# Mutating an antibody Fv against a GIY-YIG nuclease family protein

The starting design is an antibody Fv that lies across the strands and an adjoining loop of its target, a GIY-YIG nuclease family protein from Bacteroidota. All structures and outcomes here come from computational prediction, and real binding may differ.

Target: MEHYYVYIIQSEVDGSFYKGFTTDYLKRLAAHNAGLFTYTSRKIPWKLVYVEELPSTKEALQKEWM

Starting design: VH: EVKLVESGGGLVKPGGSLKLSCAASGFDLDDYRMSWVRQTADKRLEWVASIIVDILIYYSGSVKGRFTISRDIARNILYLQMSSLRSEDTAMYYCARITSGIIPEHYWGQGTLVTVSA VL: DVVVTQTPLSLPVSLGDQASISCRSSQSVDPSNINNTLEWYLQKPGQSPKLLIYKVSNRASGVPDRFSGSGSGTDFTLKISRVEAEDLGVYYCFQQTLTQLTFGGGTKLEIK

Here is the predicted structure of the unmutated complex.
Amino acid sequence: MEHYYVYIIQSEVDGSFYKGFTTDYLKRLAAHNAGLFTYTSRKIPWKLVYVEELPSTKEALQKEWM
Amino acid sequence: EVKLVESGGGLVKPGGSLKLSCAASGFDLDDYRMSWVRQTADKRLEWVASIIVDILIYYSGSVKGRFTISRDIARNILYLQMSSLRSEDTAMYYCARITSGIIPEHYWGQGTLVTVSA
Amino acid sequence: DVVVTQTPLSLPVSLGDQASISCRSSQSVDPSNINNTLEWYLQKPGQSPKLLIYKVSNRASGVPDRFSGSGSGTDFTLKISRVEAEDLGVYYCFQQTLTQLTFGGGTKLEIK
């Protein structure tokens, strides 16, 4: 069974936050810190500050849009 | 330029309700932790509530269950809905962006006064 | 919950004196953790609080070098080496974590 997570990362440059959704939040954090995403690449490094497992893929998509 | 402007304060009776607003400019509210902090007449500062994105919401024990922090991202406005007000809620209410302790840029509004008395 | 205790509550001084304000927290501080830090604020009459010291010992922009912060663990100190008239007001010790913002009770610095 595939598990989905909402996660929140915080920039160590300016303290700002980014919310995302993923099946592997540690791999996703590493990708942010490797500069693979436009919005987060300007504020590297990022620290993981929150993770919550979501009950379904549908709910994961709803939280991302909200 | 970062600016925070609170409004909506006033005189209200115990048990009443009031909704405070904070208009933010110069940054996107969705990017930062936003907080309400109040100051009583004896100059004590007390944290009230904080919100990070739409998920992480924290309240002080003194207001939990009575106050609700929220925001309108499209208008860039932070709110504090206050209910079941008590005399000890009388204070100057500040909207603040207090992001992290390694960043020296913290921003406070000028405050809005809430008075709760019979 | 985090509790921050600040002493003294009132600190009368003469201009030119050294002043020292103590802060104790119930939660140990790690200044390298962006979500567990200790700061100092000054509030002058009619103004919002202004940041003086962040990360225990770093002066905020424009803060004179006569202000210094020190300490570790649960015990912290703000020192003013030579008090000037512009330094008068209420000083607050402040600890922030991701989930809680906690202020000390304040210290009023005033002229004898």

Numbering runs sequentially along each chain. In CDR-H2, heavy Val53, Ile55 and Leu56 cover a patch formed by target Val6, Ile8, Lys19 and Tyr50, while heavy Asp54 makes a salt bridge to that lysine. Target Phe17 lies against heavy Ile52 and light Leu98 and shares a backbone hydrogen bond with heavy Asp31. CDR-H3 follows the target loop from Glu12 to Gly15, and CDR-L1 reaches target Gln10, Glu12 and Lys47.

## Light V56A

Light V56A is predicted to strengthen binding and becomes the current lead. Neither side chain at this CDR-L2 position makes lasting contact with the target, so the effect is presumably indirect. Elsewhere, heavy Ile55 gains target Ile8, and heavy Thr99 forms hydrogen bonds with target Gln10 and Gly15.

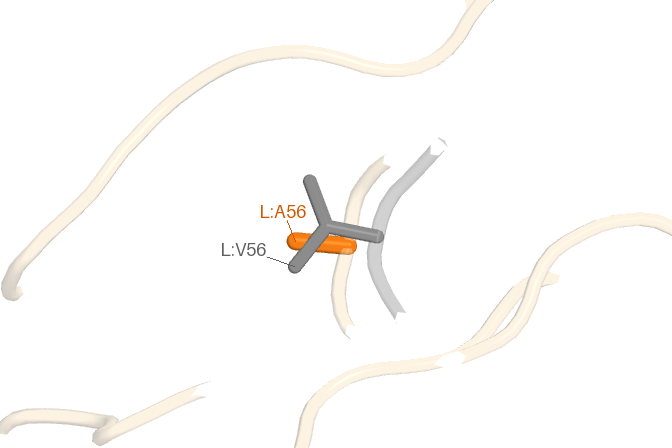
Light V56A, with no target residue near enough to draw; close-ups show old side chains in gray, new ones in orange and target residues in blue. The close-ups each come from a single predicted structure, whose polar contacts are dashed; a bond that most other predictions lack is treated as absent in the text.

## Heavy I55V

With heavy I55V, predicted binding is weaker. Isoleucine spans target Val6, Ile8, Lys19 and Tyr50, whereas valine, one carbon smaller, keeps only Ile8. Hydrophobicity alone seems insufficient without the reach.

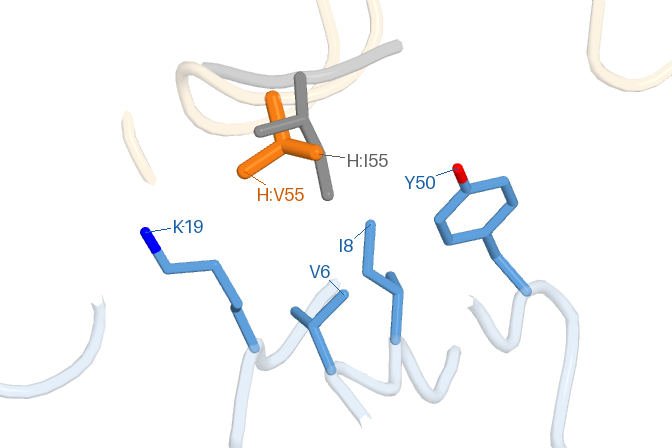
Heavy I55V with target Val6, Ile8, Lys19 and Tyr50.

## Heavy Y32F/V53I/I55T and light L98M

Heavy Y32F/V53I/I55T with light L98M is predicted to bind far worse. Heavy Thr55 only grazes target Tyr50 and Glu52, heavy Phe32 loses target Gly15, and heavy Ile53 loses target Lys19, whose salt bridge also goes. Light Met98 adds target Val49, and CDR-H3 gains backbone hydrogen bonds. The thinner CDR-H2 packing is a plausible cause, though no mutation is isolated.

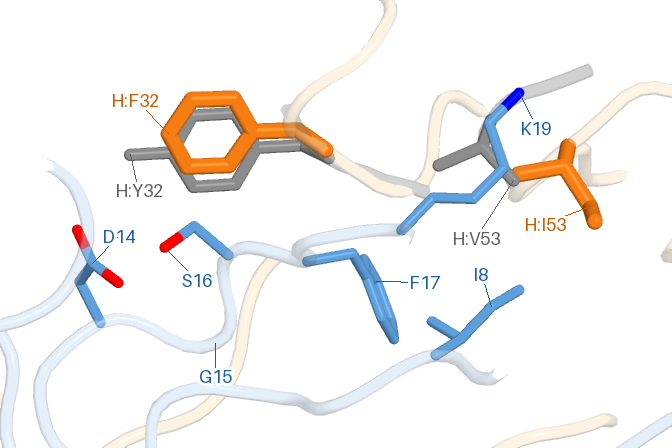
Heavy Y32F/V53I with target Ile8, Asp14, Gly15, Ser16, Phe17 and Lys19.

## Heavy L56I/S100D and light I34G/N35I

Predicted binding is far weaker for heavy L56I/S100D with light I34G/N35I. The model cannot place this Fv reliably, so its contacts are unknown. In the current lead, heavy Leu56 covers target Ile8 and Tyr50, and light Ile34 rests on target Gln10, Glu12 and Lys47, packing that glycine could hardly replace.

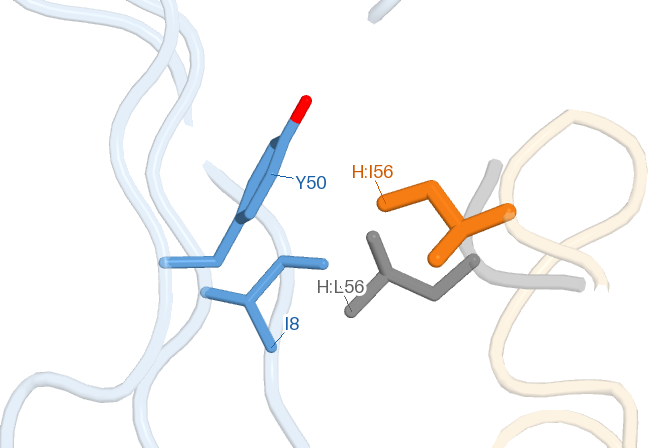
Heavy L56I, overlaid on the earlier design's pose, with target Ile8 and Tyr50.

## Heavy S100A

Heavy S100A is predicted to bind better and is carried forward alongside light V56A. Serine only brushes target Gln10 and Gly15, while alanine makes a backbone hydrogen bond to Gly15. Heavy Ile102 also pairs with the backbone of target Glu12 and Val13, although heavy Thr99 loses its hydrogen bonds. A small methyl side chain may help CDR-H3 settle along this loop.

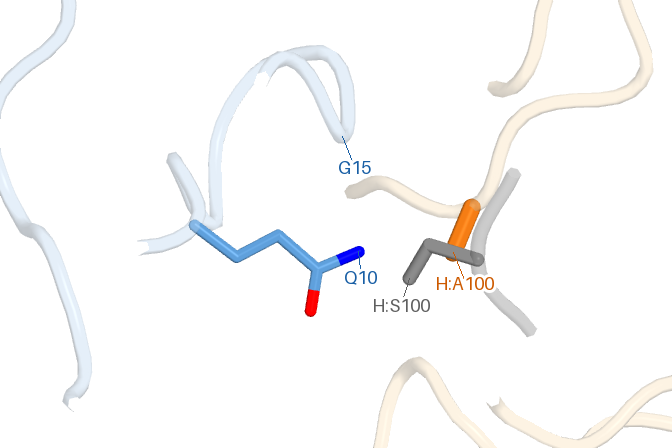
Heavy S100A with target Gln10 and Gly15.

## Heavy I102L

Heavy I102L leaves predicted binding about the same, and the lead stands. Leucine gives up packing against target Glu12 but keeps the backbone bonds to Glu12 and Val13, suggesting that the exact branching matters little.

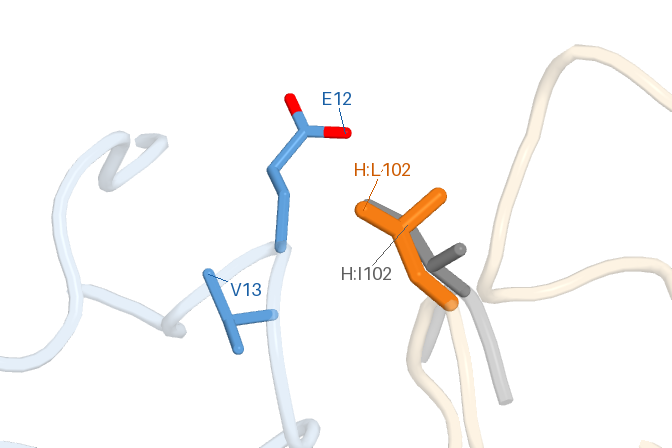
Heavy I102L with target Glu12 and Val13.

## Heavy I52L/G101T and light I34M/L98Y

Heavy I52L/G101T with light I34M/L98Y is predicted to weaken binding greatly. No dependable pose emerges. The set alters both residues packed against target Phe17, replaces light Ile34 and adds a side chain at heavy Gly101, which skims the target loop. Any of these could be responsible.

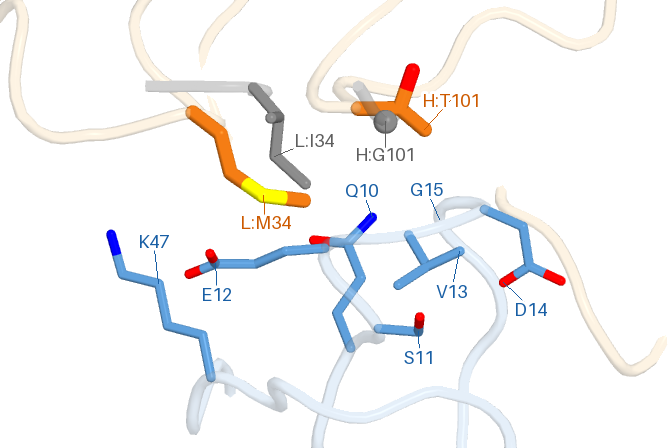
Light I34M and heavy G101T with target Gln10 through Gly15 and Lys47.

## Heavy A100F

With heavy A100F, predicted binding is much weaker. The ring leans on target Gly15, but the backbone hydrogen bond to that residue disappears. Given the order of alanine, serine and phenylalanine here, the position probably suits something small and nonpolar.

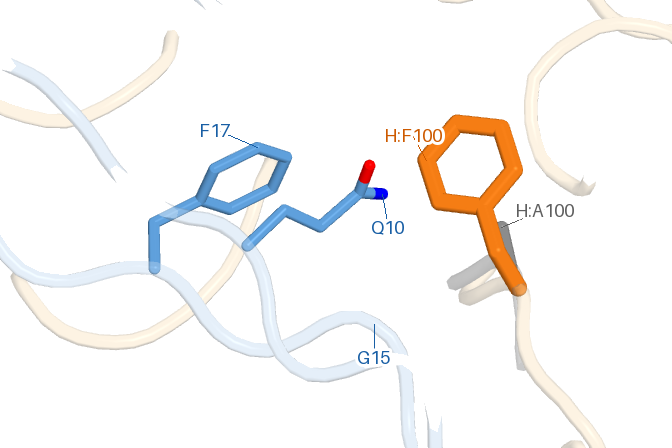
Heavy A100F with target Gln10, Gly15 and Phe17.

## Heavy D31E/V53F/I55P and light I34P

Heavy D31E/V53F/I55P with light I34P is predicted to bind much worse. Heavy Glu31 preserves the hydrogen bonds to target Phe17 and Tyr39, and heavy Phe53 extends its packing to target Phe17 and Tyr18. However, heavy Pro55 keeps only target Tyr50, light Pro34 scarcely reaches target Lys47, and the salt bridge is lost. The prolines are likely suspects, since both shed contacts and restrict the backbone.

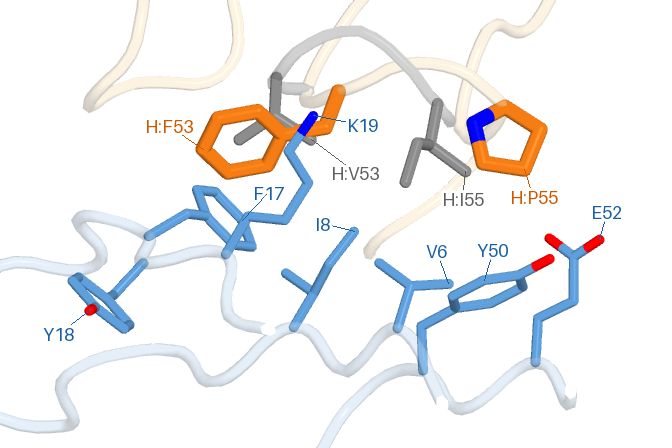
Heavy V53F/I55P with target Val6, Ile8, Phe17, Tyr18, Lys19, Tyr50 and Glu52.

## Heavy I55P/A100G/P104A and light L101F

Predicted binding is far weaker with heavy I55P/A100G/P104A and light L101F. The Fv shifts, and heavy Pro55 leaves its patch for target Trp65. Heavy positions 100 and 102 lose their backbone bonds to the target loop, while heavy 104 and light 101 stay out of contact. A few new contacts, including heavy Arg33 on target Phe17, apparently cannot compensate.

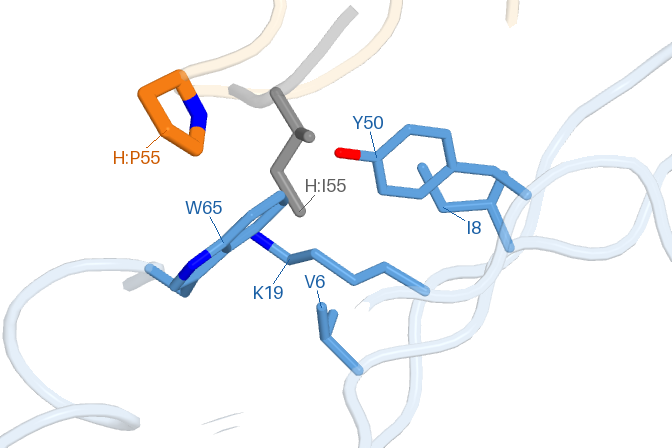
Heavy I55P with target Val6, Ile8, Lys19, Tyr50 and Trp65.

## Heavy P104A

On its own, heavy P104A leaves predicted binding essentially unchanged and is not kept. Neither residue holds a contact with the target. Heavy Tyr32 gains a hydrogen bond to target Lys43, while heavy Ala100 and Ile102 lose their backbone bonds, so those bonds may be dispensable.

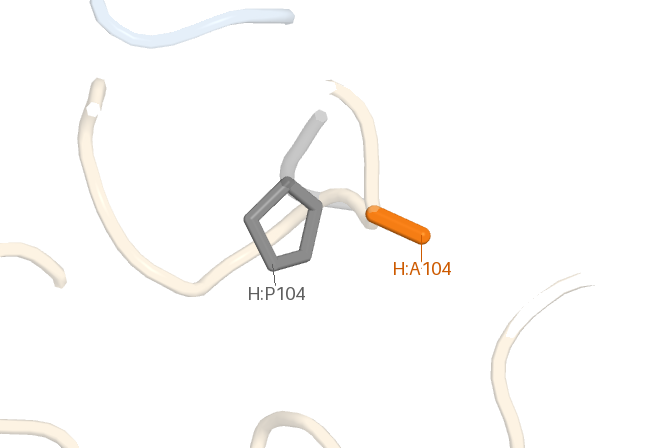
Heavy P104A, with no target residue close enough to draw.

## Heavy I55D

Heavy I55D is predicted to weaken binding sharply. Aspartate abandons the hydrophobic patch for a salt bridge with target Lys63, and heavy Val53 and Asp54 both lose target Lys19. The new ion pair seems a poor exchange for buried nonpolar surface.

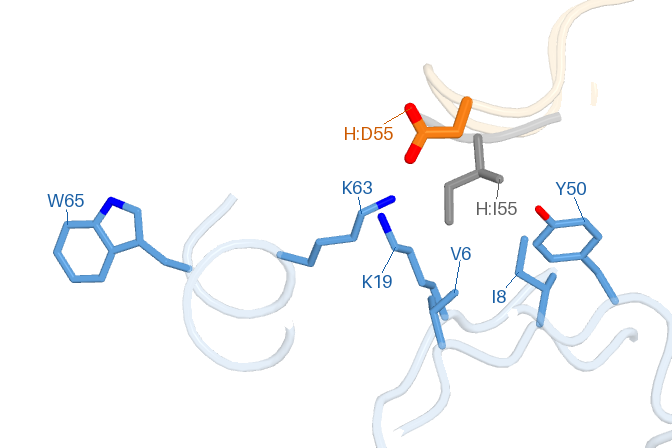
Heavy I55D with target Val6, Ile8, Lys19, Tyr50, Lys63 and Trp65.

## Heavy D31Y

For heavy D31Y, predicted binding is about level with the current lead, which stays. Tyrosine keeps the backbone bond to target Phe17 and packs against target Tyr39 instead of hydrogen bonding to it, which may explain the tolerance. The CDR-H3 backbone bonds again disappear, while heavy Ile103 gains target Asp14.

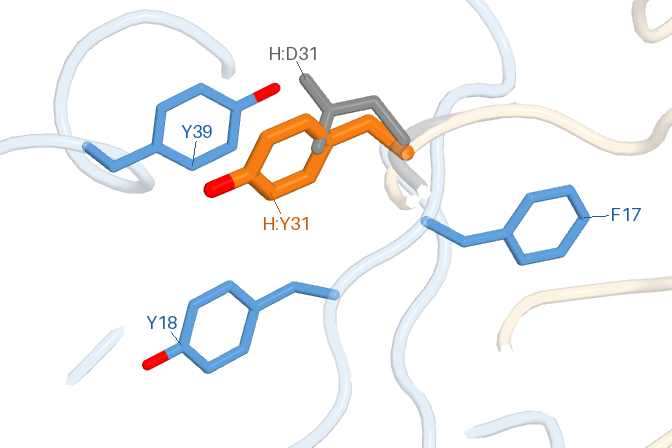
Heavy D31Y with target Phe17, Tyr18 and Tyr39.

## Heavy L56T

Heavy L56T is predicted to bind far worse. Threonine still touches target Tyr50 but no longer reaches Ile8. Shorter and more polar than leucine, it probably leaves this edge of the patch poorly covered.

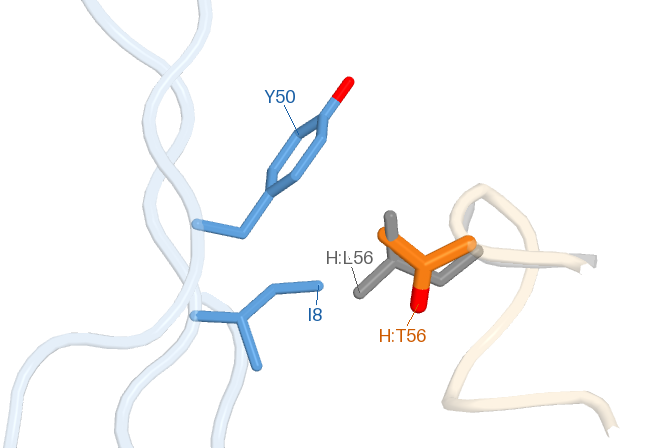
Heavy L56T with target Ile8 and Tyr50.

## Heavy V53F/L56F/T99Y and light N35E

With heavy V53F/L56F/T99Y and light N35E, predicted binding is much weaker. The placement is too uncertain to read contacts from. Three new rings, two replacing residues on target Ile8, could crowd the interface, and light Asn35's hydrogen bond to target Gln10 is also at risk.

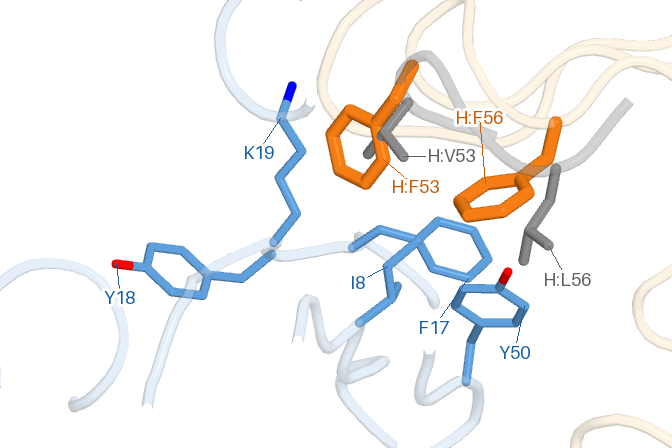
Heavy V53F/L56F with target Ile8, Phe17, Tyr18, Lys19 and Tyr50.

## Heavy D31H/I52M/I55K/I103V

Heavy D31H/I52M/I55K/I103V is predicted to weaken binding substantially. The model finds no convincing arrangement. Lysine at heavy 55 would bring positive charge to the hydrophobic patch beside target Lys19, but its effect cannot be separated from the others, including replacement of heavy Ile52 on target Phe17.

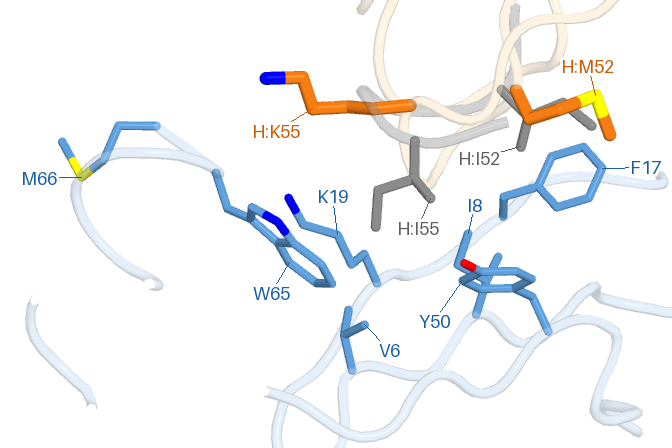
Heavy I55K/I52M, overlaid on the earlier design's pose, with target Val6, Ile8, Phe17, Lys19, Tyr50, Trp65 and Met66.

## Light I34Y

Predicted binding is weaker with light I34Y. Isoleucine fits against target Gln10, Glu12 and Lys47, whereas tyrosine retains only Glu12. A compact aliphatic group seems to nestle among these long side chains better than a flat ring.

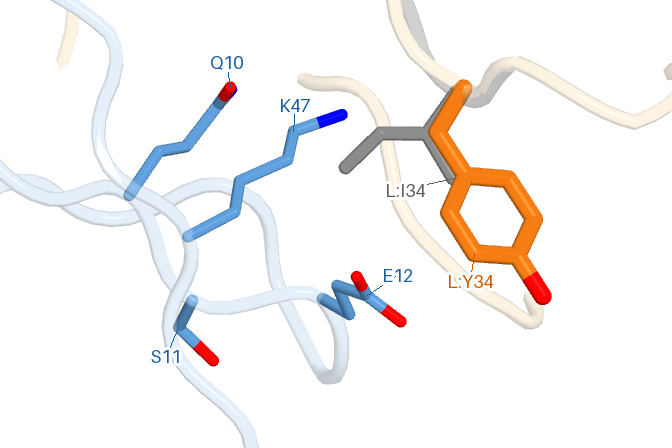
Light I34Y with target Gln10, Ser11, Glu12 and Lys47.

## Heavy L29F/V53K/I102L and light T97N

Heavy L29F/V53K/I102L with light T97N is predicted to bind better and becomes the current lead. Heavy Lys53 adds target Phe17 and Tyr18 to valine's Ile8 and Lys19, presumably using its long hydrocarbon stem. Heavy Leu102 keeps its backbone bonds and moves its packing from target Glu12 to Val13. Heavy 29 and light 97 make no persistent target contacts, and both the Asp54 salt bridge and heavy Ile55's contact with target Val6 are lost. Lysine is an attractive explanation, but it is never tested alone, and phenylalanine reaches the same residues in a design predicted to bind far worse.

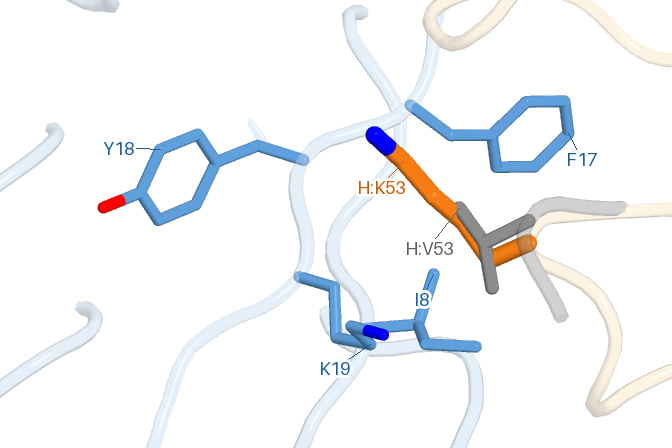
Heavy V53K with target Ile8, Phe17, Tyr18 and Lys19.

## The resulting design

The best design overall carries heavy L29F/V53K/S100A/I102L and light V56A/T97N. Its predicted binding is far stronger than the starting design's, with a confidently modelled interface.

Final design: VH: EVKLVESGGGLVKPGGSLKLSCAASGFDFDDYRMSWVRQTADKRLEWVASIIKDILIYYSGSVKGRFTISRDIARNILYLQMSSLRSEDTAMYYCARITAGLIPEHYWGQGTLVTVSA VL: DVVVTQTPLSLPVSLGDQASISCRSSQSVDPSNINNTLEWYLQKPGQSPKLLIYKASNRASGVPDRFSGSGSGTDFTLKISRVEAEDLGVYYCFQQNLTQLTFGGGTKLEIK

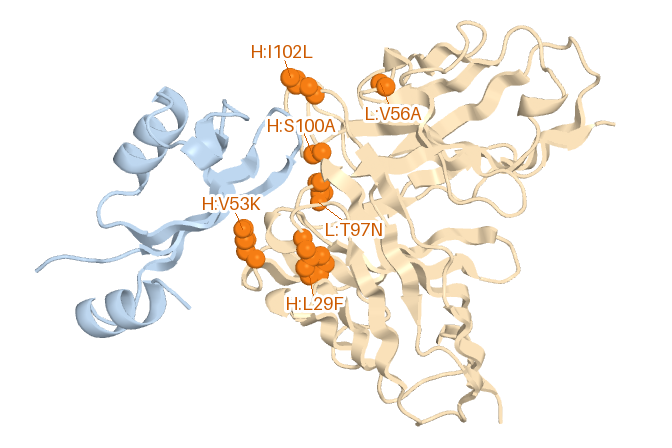
The final complex, with the target in pale blue, the binder in pale orange and side chains that differ from the start as orange spheres.

## What this target wants

The predictions favor, above all, aliphatic cover for target Ile8, Lys19 and Tyr50, supplied by heavy Ile55 and Leu56. Heavy 53 can accommodate a long lysine beside them, and the Asp54 salt bridge is not essential. Target Phe17 stays held by heavy Ile52, light Leu98 and the backbone of heavy 31, where aspartate or tyrosine serves.

Along the target loop, they favor a small alanine at heavy 100 and accept isoleucine or leucine at heavy 102. Light Ile34 supplies compact packing against target Gln10 and Glu12, flanked by hydrogen bonds from light Asn33 to target Lys47 and light Asn35 to target Gln10. Away from the interface, alanine is preferred to valine at light 56.

The changes to avoid, on these predictions, are shorter or polar residues at heavy 55 and 56 and aromatic rings at heavy 100 or light 34. Proline at heavy 55 also looks unfavorable, though it appears only in combinations.